# Nanobody designs against Rhodopirellula thioredoxin

The target is a thioredoxin from Rhodopirellula, possibly one domain of a longer protein.

Target sequence: MEEDKPLMVVVGAPWCPACETLKKTTIANMQNSGELDGVSVALVDRDAEPELAKTLMENEKMIPQIILYSKTEDGRWSRRKLTGYQPVQPVRSLIKRVTATLGRG

The site spans strands carrying Leu7, Ser40 to Val44, Tyr69 and Trp77 to Arg79, a helical stretch from Glu51 to Leu56, and neighbouring loops. All structures and outcomes here are computed by a prediction model, so real binding may differ.

Starting nanobody (VHH): QVQLQESGGGLVQAGGSLRLSCAASGSISSIVVMGWYRQAPGKEREQVAGIDISGYTSYADSVKGRFTISRDNDTVYLQMNSLKPEDTAVYYCAAYVRSKNSGSLRLNYWGQGTQVTVSS

Co-folded model of the target and the binder:
Amino acid sequence: MEEDKPLMVVVGAPWCPACETLKKTTIANMQNSGELDGVSVALVDRDAEPELAKTLMENEKMIPQIILYSKTEDGRWSRRKLTGYQPVQPVRSLIKRVTATLGRG
Amino acid sequence: QVQLQESGGGLVQAGGSLRLSCAASGSISSIVVMGWYRQAPGKEREQVAGIDISGYTSYADSVKGRFTISRDNDTVYLQMNSLKPEDTAVYYCAAYVRSKNSGSLRLNYWGQGTQVTVSS
Repeated sequence: MEEDKPLMVVVGAPWCPACETLKKTTIANMQNSGELDGVSVALVDRDAEPELAKTLMENEKMIPQIILYSKTEDGRWSRRKLTGYQPVQPVRSLIKRVTATLGRG
Repeated sequence: QVQLQESGGGLVQAGGSLRLSCAASGSISSIVVMGWYRQAPGKEREQVAGIDISGYTSYADSVKGRFTISRDNDTVYLQMNSLKPEDTAVYYCAAYVRSKNSGSLRLNYWGQGTQVTVSS
């Protein structure tokens, strides 16, 4: 099963222009370039899933949010978060930190 | 497929404690967030607590400081202290799972519910 891949959760809303820009530029560009091939990406509409969003967003209200879950070498999951719109470089750096920790084959 | 089974409900006096358990089986590695929800007669279902795969927790304001969610492998617990009559409800365990491919994260699975009754 590929459930051990890093999981990137993007929390947003359809009325949020920055959320749409993040999806249609940063995320789409990274998917098209293959940088997300080793990462599962899940989108969460905070208005459609308010209870899930509450757990994901913590106390932060700003959207979009990017939450990266990664399995550490001891088998536990860690999480790292970027808040607000992000261009490619911060997201790339986040992914590189977790993929370097897991080793690249 | 994920199956969820709650246990631990019952009748307790106000001020008392109960511990609910939710055992998950099946494709449990796909679970990203688990939560406890409750529904009292005539009211809408509300989230009580949630926990993600990394161990981060969230709580409804009405239970903060009294309830604690925790996870041990495939079992999630809700420790309920200082119970009030207002906590009387059917409590449900629920899980959000990732798909094998990229996609939306949606609520997919619920347990059958366990009754908690707090007498005054």

Numbering is sequential along each chain, with no antibody scheme. Initially, the binder's CDR1 touches the target's N-terminal region and helix, CDR2 reaches from the helix to Tyr69 and Arg79, and CDR3 pairs with the strand at Leu43. Each design mutates the incumbent, the best design so far.

## Y56D

Y56D, in CDR2, comes out behind the starting design in the prediction. Binder Tyr56 rests against target Thr55, Glu58 and Arg79. Aspartate forms a salt bridge with Arg79 but also brings negative charge close to Glu58, a repulsion that may outweigh the new attraction. The mutation is dropped.

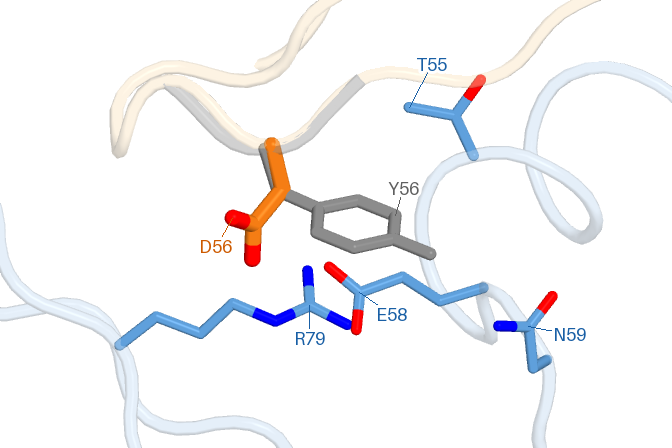
Y56D beside target Thr55, Glu58 and Arg79, with the old side chain gray, the new one orange and target residues blue. The close-ups each come from a single predicted structure, whose polar contacts are dashed; only those that persist from model to model count as bonds in the text.

## I53W

Predicted affinity is far lower with I53W. In CDR2, Ile53 lies against the target's aromatic Tyr69 and Trp77. Tryptophan keeps both and reaches target Leu7, while binder Leu105 loses its backbone hydrogen bond to target Leu43. The local contacts do not explain so large a fall, though the bulky ring may shift how the binder sits. Ile53 stays.

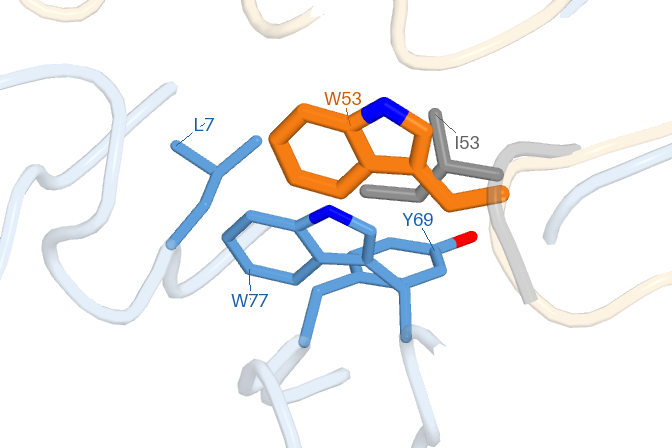
I53W with target Leu7, Tyr69 and Trp77.

## I53V and S54N

Together, I53V and S54N in CDR2 give a much poorer predicted binder. The smaller Val53 still touches target Tyr69 and Trp77. Asn54 trades serine's contact with target Ser78 for a hydrogen bond to the Trp77 backbone, and binder Gln47 loses its bond to target Thr55. The effects of the mutations cannot be separated, and neither is kept.

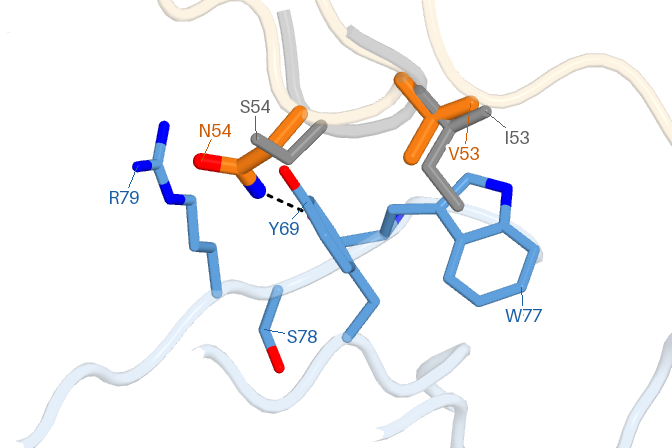
I53V and S54N with target Tyr69, Trp77, Ser78 and Arg79.

## S29H

S29H leaves predicted affinity about the same. Ser29, in CDR1, only grazes target Glu3, whereas histidine lies against it. Extra contact with this loop residue near the chain's end seems to be worth little, and the incumbent stands.

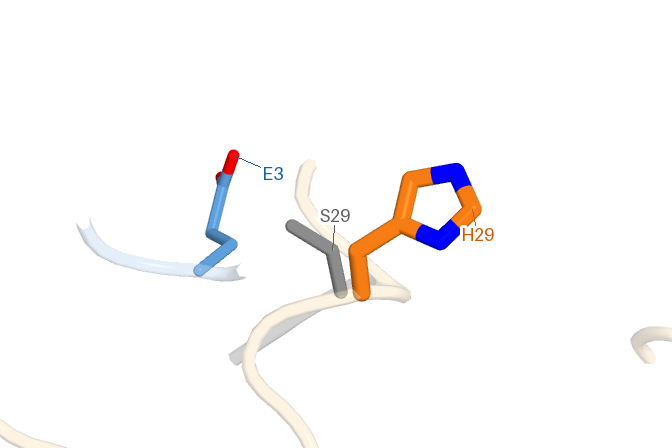
S29H next to target Glu3.

## R106K

The CDR3 mutation R106K comes out roughly level in the prediction. Arginine only brushes target Glu49, and lysine is similarly marginal against target Glu49 and Leu52. Keeping the charge at a loosely engaged position plausibly changes little. Arg106 stays.

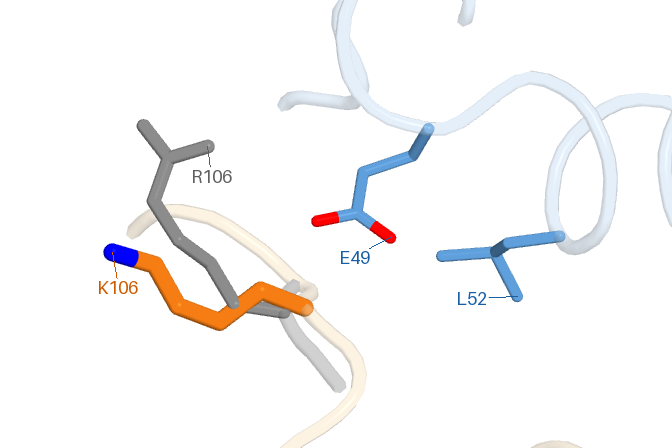
R106K near target Glu49 and Leu52.

## R98F

R98F, in CDR3, makes a better predicted binder. Arg98 hydrogen-bonds to the backbone of target Glu3 and Lys5 and touches Glu3 and Leu7. Phenylalanine gives up those bonds and settles against target Leu7, Ser40, Val41 and Ala42. This largely nonpolar strand surface probably suits an aromatic ring better than a charged group, which is costly to remove from water.

The gain comes despite lost hydrogen bonds from binder Gln47 to target Thr55 and from binder Leu105 to target Leu43. This design becomes the incumbent.

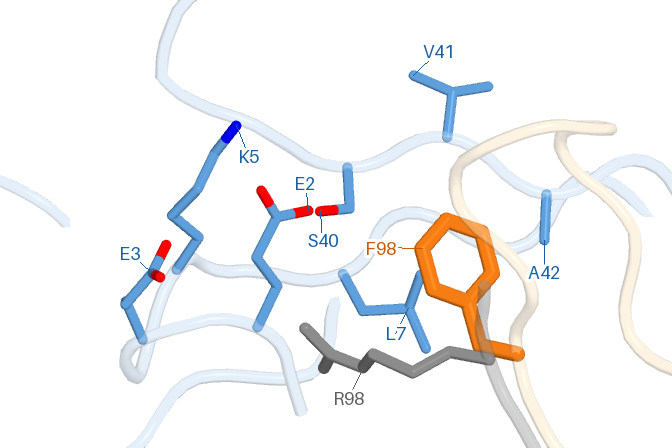
R98F with target Glu3, Lys5, Leu7 and Ser40 to Ala42.

## S58L and F98L

With S58L and F98L, predicted affinity is lower than the incumbent's. In CDR2, Ser58 touches target Lys54 and hydrogen-bonds to Thr55; leucine, lacking a hydroxyl, keeps only the Lys54 contact. Leu98 reaches just Ala42 of the target patch that phenylalanine covers. Binder Gln47 and Tyr59 also lose hydrogen bonds to the helix. Either mutation could be responsible, and both are dropped.

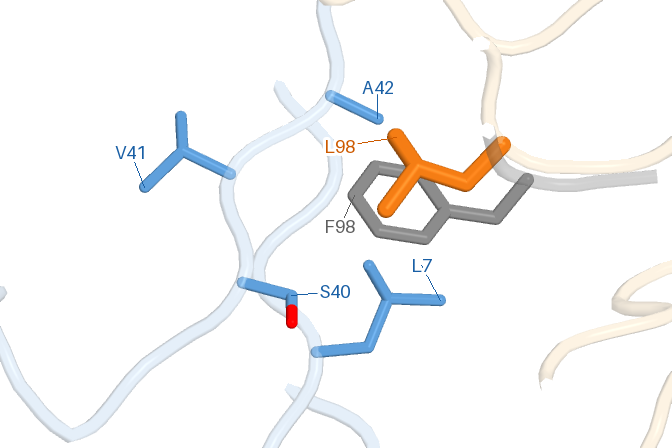
F98L with target Leu7, Ser40, Val41 and Ala42.

## F98N and G103Y

The CDR3 pair F98N and G103Y falls behind in the prediction. Short, polar Asn98 hardly reaches the target surface at Leu7, Ser40 and Ala42. Tyr103 keeps glycine's backbone hydrogen bond to target Leu43 and adds no steady packing. Losing the Phe98 ring is the likelier cause, although this design does not isolate it. The incumbent stays.

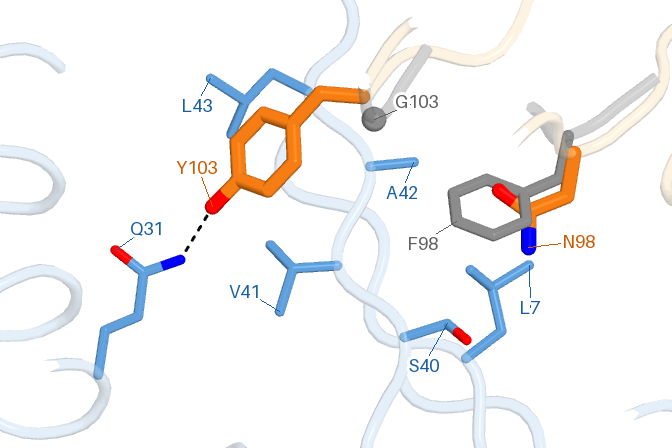
F98N and G103Y with target Leu7, Gln31 and Ser40 to Leu43.

## D52N and F98M

Combining D52N with F98M yields a poorer predicted binder. Met98 touches the same target residues as phenylalanine. In CDR2, Asp52 has a salt bridge to target Arg79 and a hydrogen bond to Tyr69; neutral asparagine loses both, bonding instead to target Glu58 and the Thr55 backbone. The binder's framework residues Tyr37 and Gln47 also lose interactions with target Glu51. The pair is not carried forward.

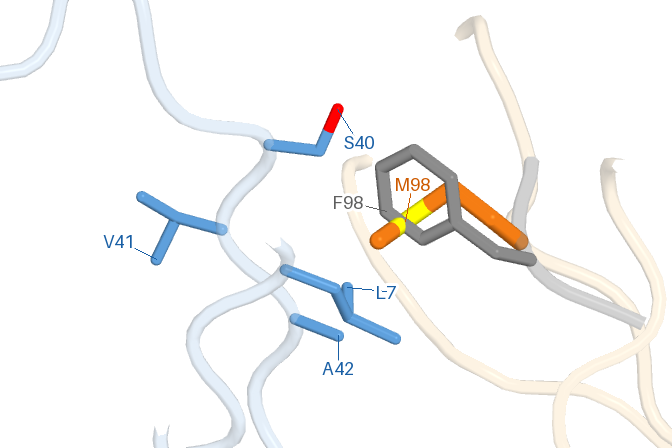
F98M with target Leu7, Ser40, Val41 and Ala42.

## D52N

On its own, D52N also comes out behind in the prediction. Binder Asn52 again leaves target Tyr69 and Arg79 for Thr55 and Glu58, and the same framework interactions disappear. D52N could therefore account for the previous result without any harm from Met98. In this setting its new hydrogen bonds apparently fail to repay what is lost, and the incumbent holds.

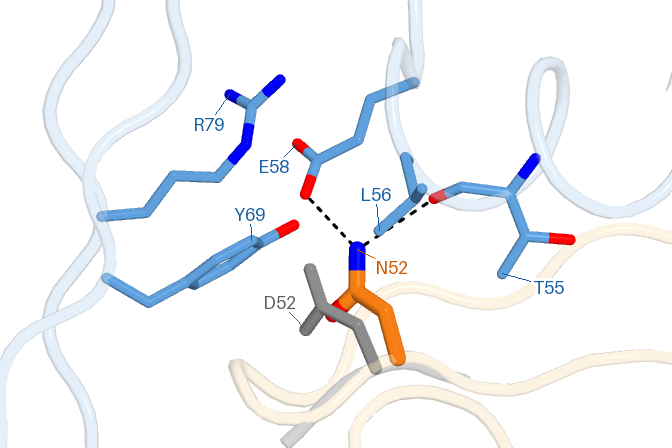
D52N among target Thr55, Glu58, Tyr69 and Arg79.

## G103K

Predicted affinity is essentially unchanged by G103K. Like glycine, lysine at this CDR3 position pairs with target Leu43 through the backbone, and it gains no other steady contact. There seems to be room for a long side chain, but this one brings no advantage and is not kept.

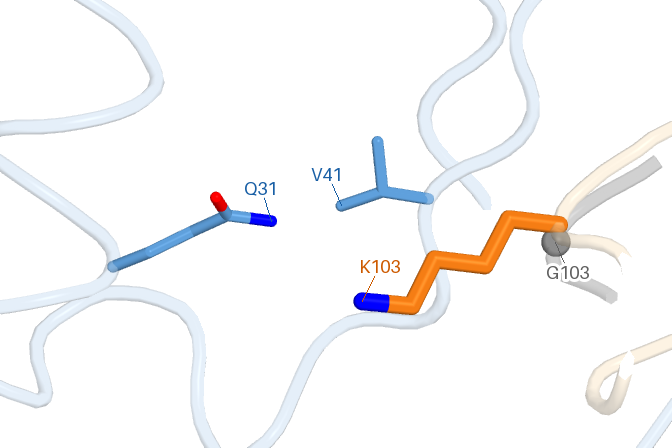
G103K near target Gln31 and Val41.

## I28T and D52L

I28T with D52L lands far behind in the prediction. Position 28, in CDR1, has no lasting target contact with either residue. Leucine at binder position 52 leans on target Thr55 and Leu56 but cannot make aspartate's bonds to Tyr69 and Arg79, and framework interactions with target Glu51 are lost. Removing the polar group is the more plausible cause, though an indirect effect of I28T is possible. Both are discarded.

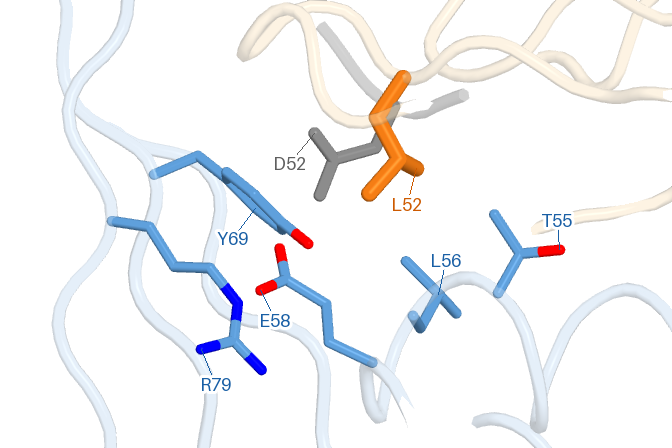
D52L with target Thr55, Leu56, Tyr69 and Arg79.

## Y96H and R106Y

Predicted affinity is lower when CDR3 carries Y96H and R106Y. His96 touches target Leu52, as tyrosine does. Tyr106 engages more than arginine, lying against target Val44, Glu49 and Leu52 and hydrogen-bonding to Glu49. Meanwhile binder Phe98 gains target Val9 but loses Ser40 and Val41. That shift may matter, but the contacts give no clear explanation. Neither mutation is kept.

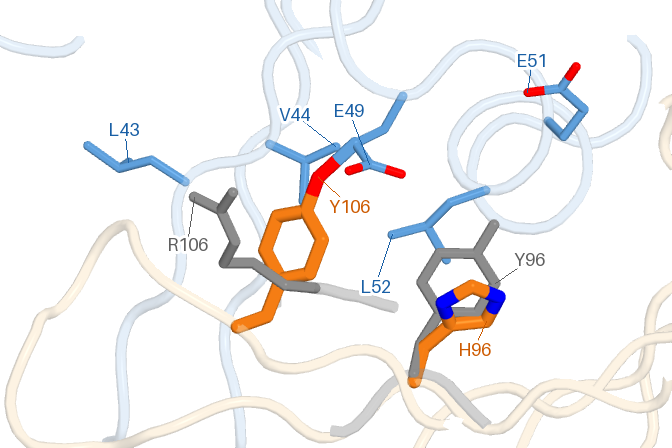
Y96H and R106Y with target Val44, Glu49 and Leu52.

## Y56G and G103M

The design with Y56G and G103M comes out ahead in the prediction. Gly56 gives up tyrosine's packing against target Glu58 and Arg79, and framework interactions with target Glu51 are lost. Met103 retains the backbone bond to target Leu43 and adds side-chain contact with Val41 and Leu43, while binder Leu105 gains target Ala42.

Flexible, nonpolar methionine plausibly suits this strand, and glycine, unlike aspartate, puts no charge beside target Glu58. Neither mutation is tested alone, so the credit belongs to the pair. Both enter the incumbent.

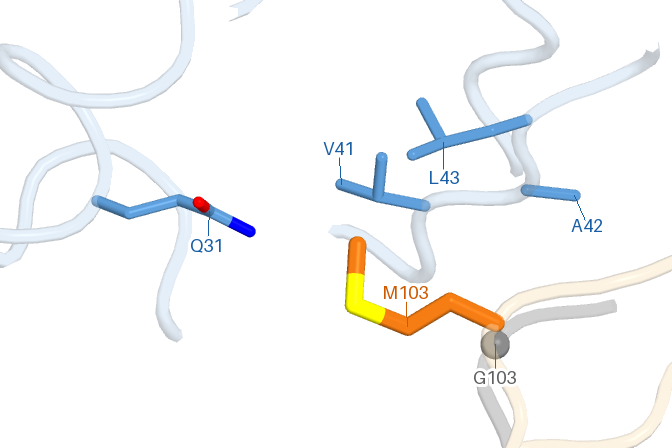
G103M with target Gln31, Val41, Ala42 and Leu43.

## D52N and L105I

Predicted affinity is higher with D52N and L105I. Binder Asn52 loses the salt bridge to target Arg79 and bonds to Glu58 and the Thr55 backbone, as before, but this time it also keeps the hydrogen bond and packing with Tyr69. In CDR3, Ile105 retains leucine's contacts with target Val9, Ala42 and Leu52 and releases Val44. Binder Ser54 moves from target Ser78 and Arg79 to Trp77.

D52N alone is unfavourable in the earlier background, so the difference may come from L105I, or from Gly56 and Met103 changing how asparagine fits. Both mutations are carried forward.

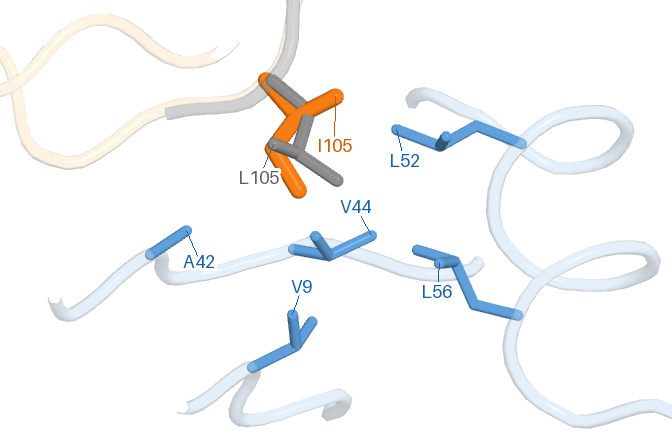
L105I with target Val9, Ala42, Val44 and Leu52.

## N52L and S58V

N52L and S58V produce a far poorer predicted binder. Leucine at binder position 52 touches target Thr55, Leu56 and Glu58 but loses all of asparagine's hydrogen bonds. Val58 cannot make serine's bond to target Thr55, and binder Tyr59 loses its backbone bond to target Lys54. Nonpolar contact appears to be a weak substitute for this polar network, though each mutation's share is unknown. The incumbent stays.

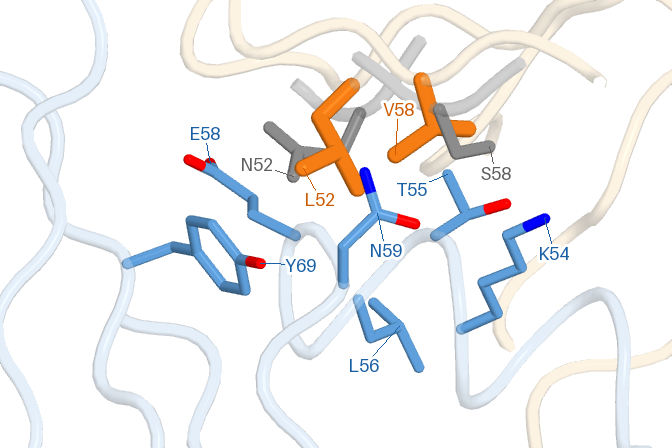
N52L and S58V with target Lys54, Thr55, Leu56, Glu58 and Tyr69.

## D52N, Y56G, R98F, G103M and L105I combined

The best design overall carries these five mutations. Its predicted affinity is far higher than that of the starting nanobody, and its interface is modelled with confidence.

Final sequence: QVQLQESGGGLVQAGGSLRLSCAASGSISSIVVMGWYRQAPGKEREQVAGINISGGTSYADSVKGRFTISRDNDTVYLQMNSLKPEDTAVYYCAAYVFSKNSMSIRLNYWGQGTQVTVSS

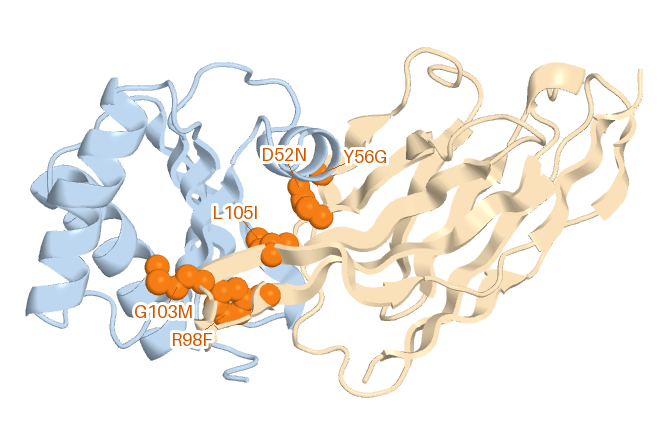
The final complex, with the target pale blue, the binder pale orange and side chains that differ from the start as orange spheres.

## What this target wants from a binder

The predictions favor nonpolar CDR3 side chains over the target's strands. The clearest case is binder Phe98, which covers target Leu7 and Ser40 to Ala42 and is the only mutation to raise predicted affinity alone. Binder Met103 lies along target Val41 and Leu43 while keeping the backbone pairing, and Ile105 meets target Val9, Ala42 and Leu52; each is supported only as part of a pair.

In CDR2, the predictions favor small hydrogen-bonding residues at 52 and 58: aspartate or asparagine at 52, depending on its surroundings, bonded to target Tyr69, and serine at 58, bonded to target Thr55. Isoleucine at 53 suits target Tyr69 and Trp77, and position 56 can be glycine, at least alongside Met103.

The changes to avoid in the binder are aspartate at 56 and tryptophan at 53. On the less direct evidence of paired mutations, the predictions also disfavor leucine at 52, leucine or valine at 58, and leucine or asparagine at 98.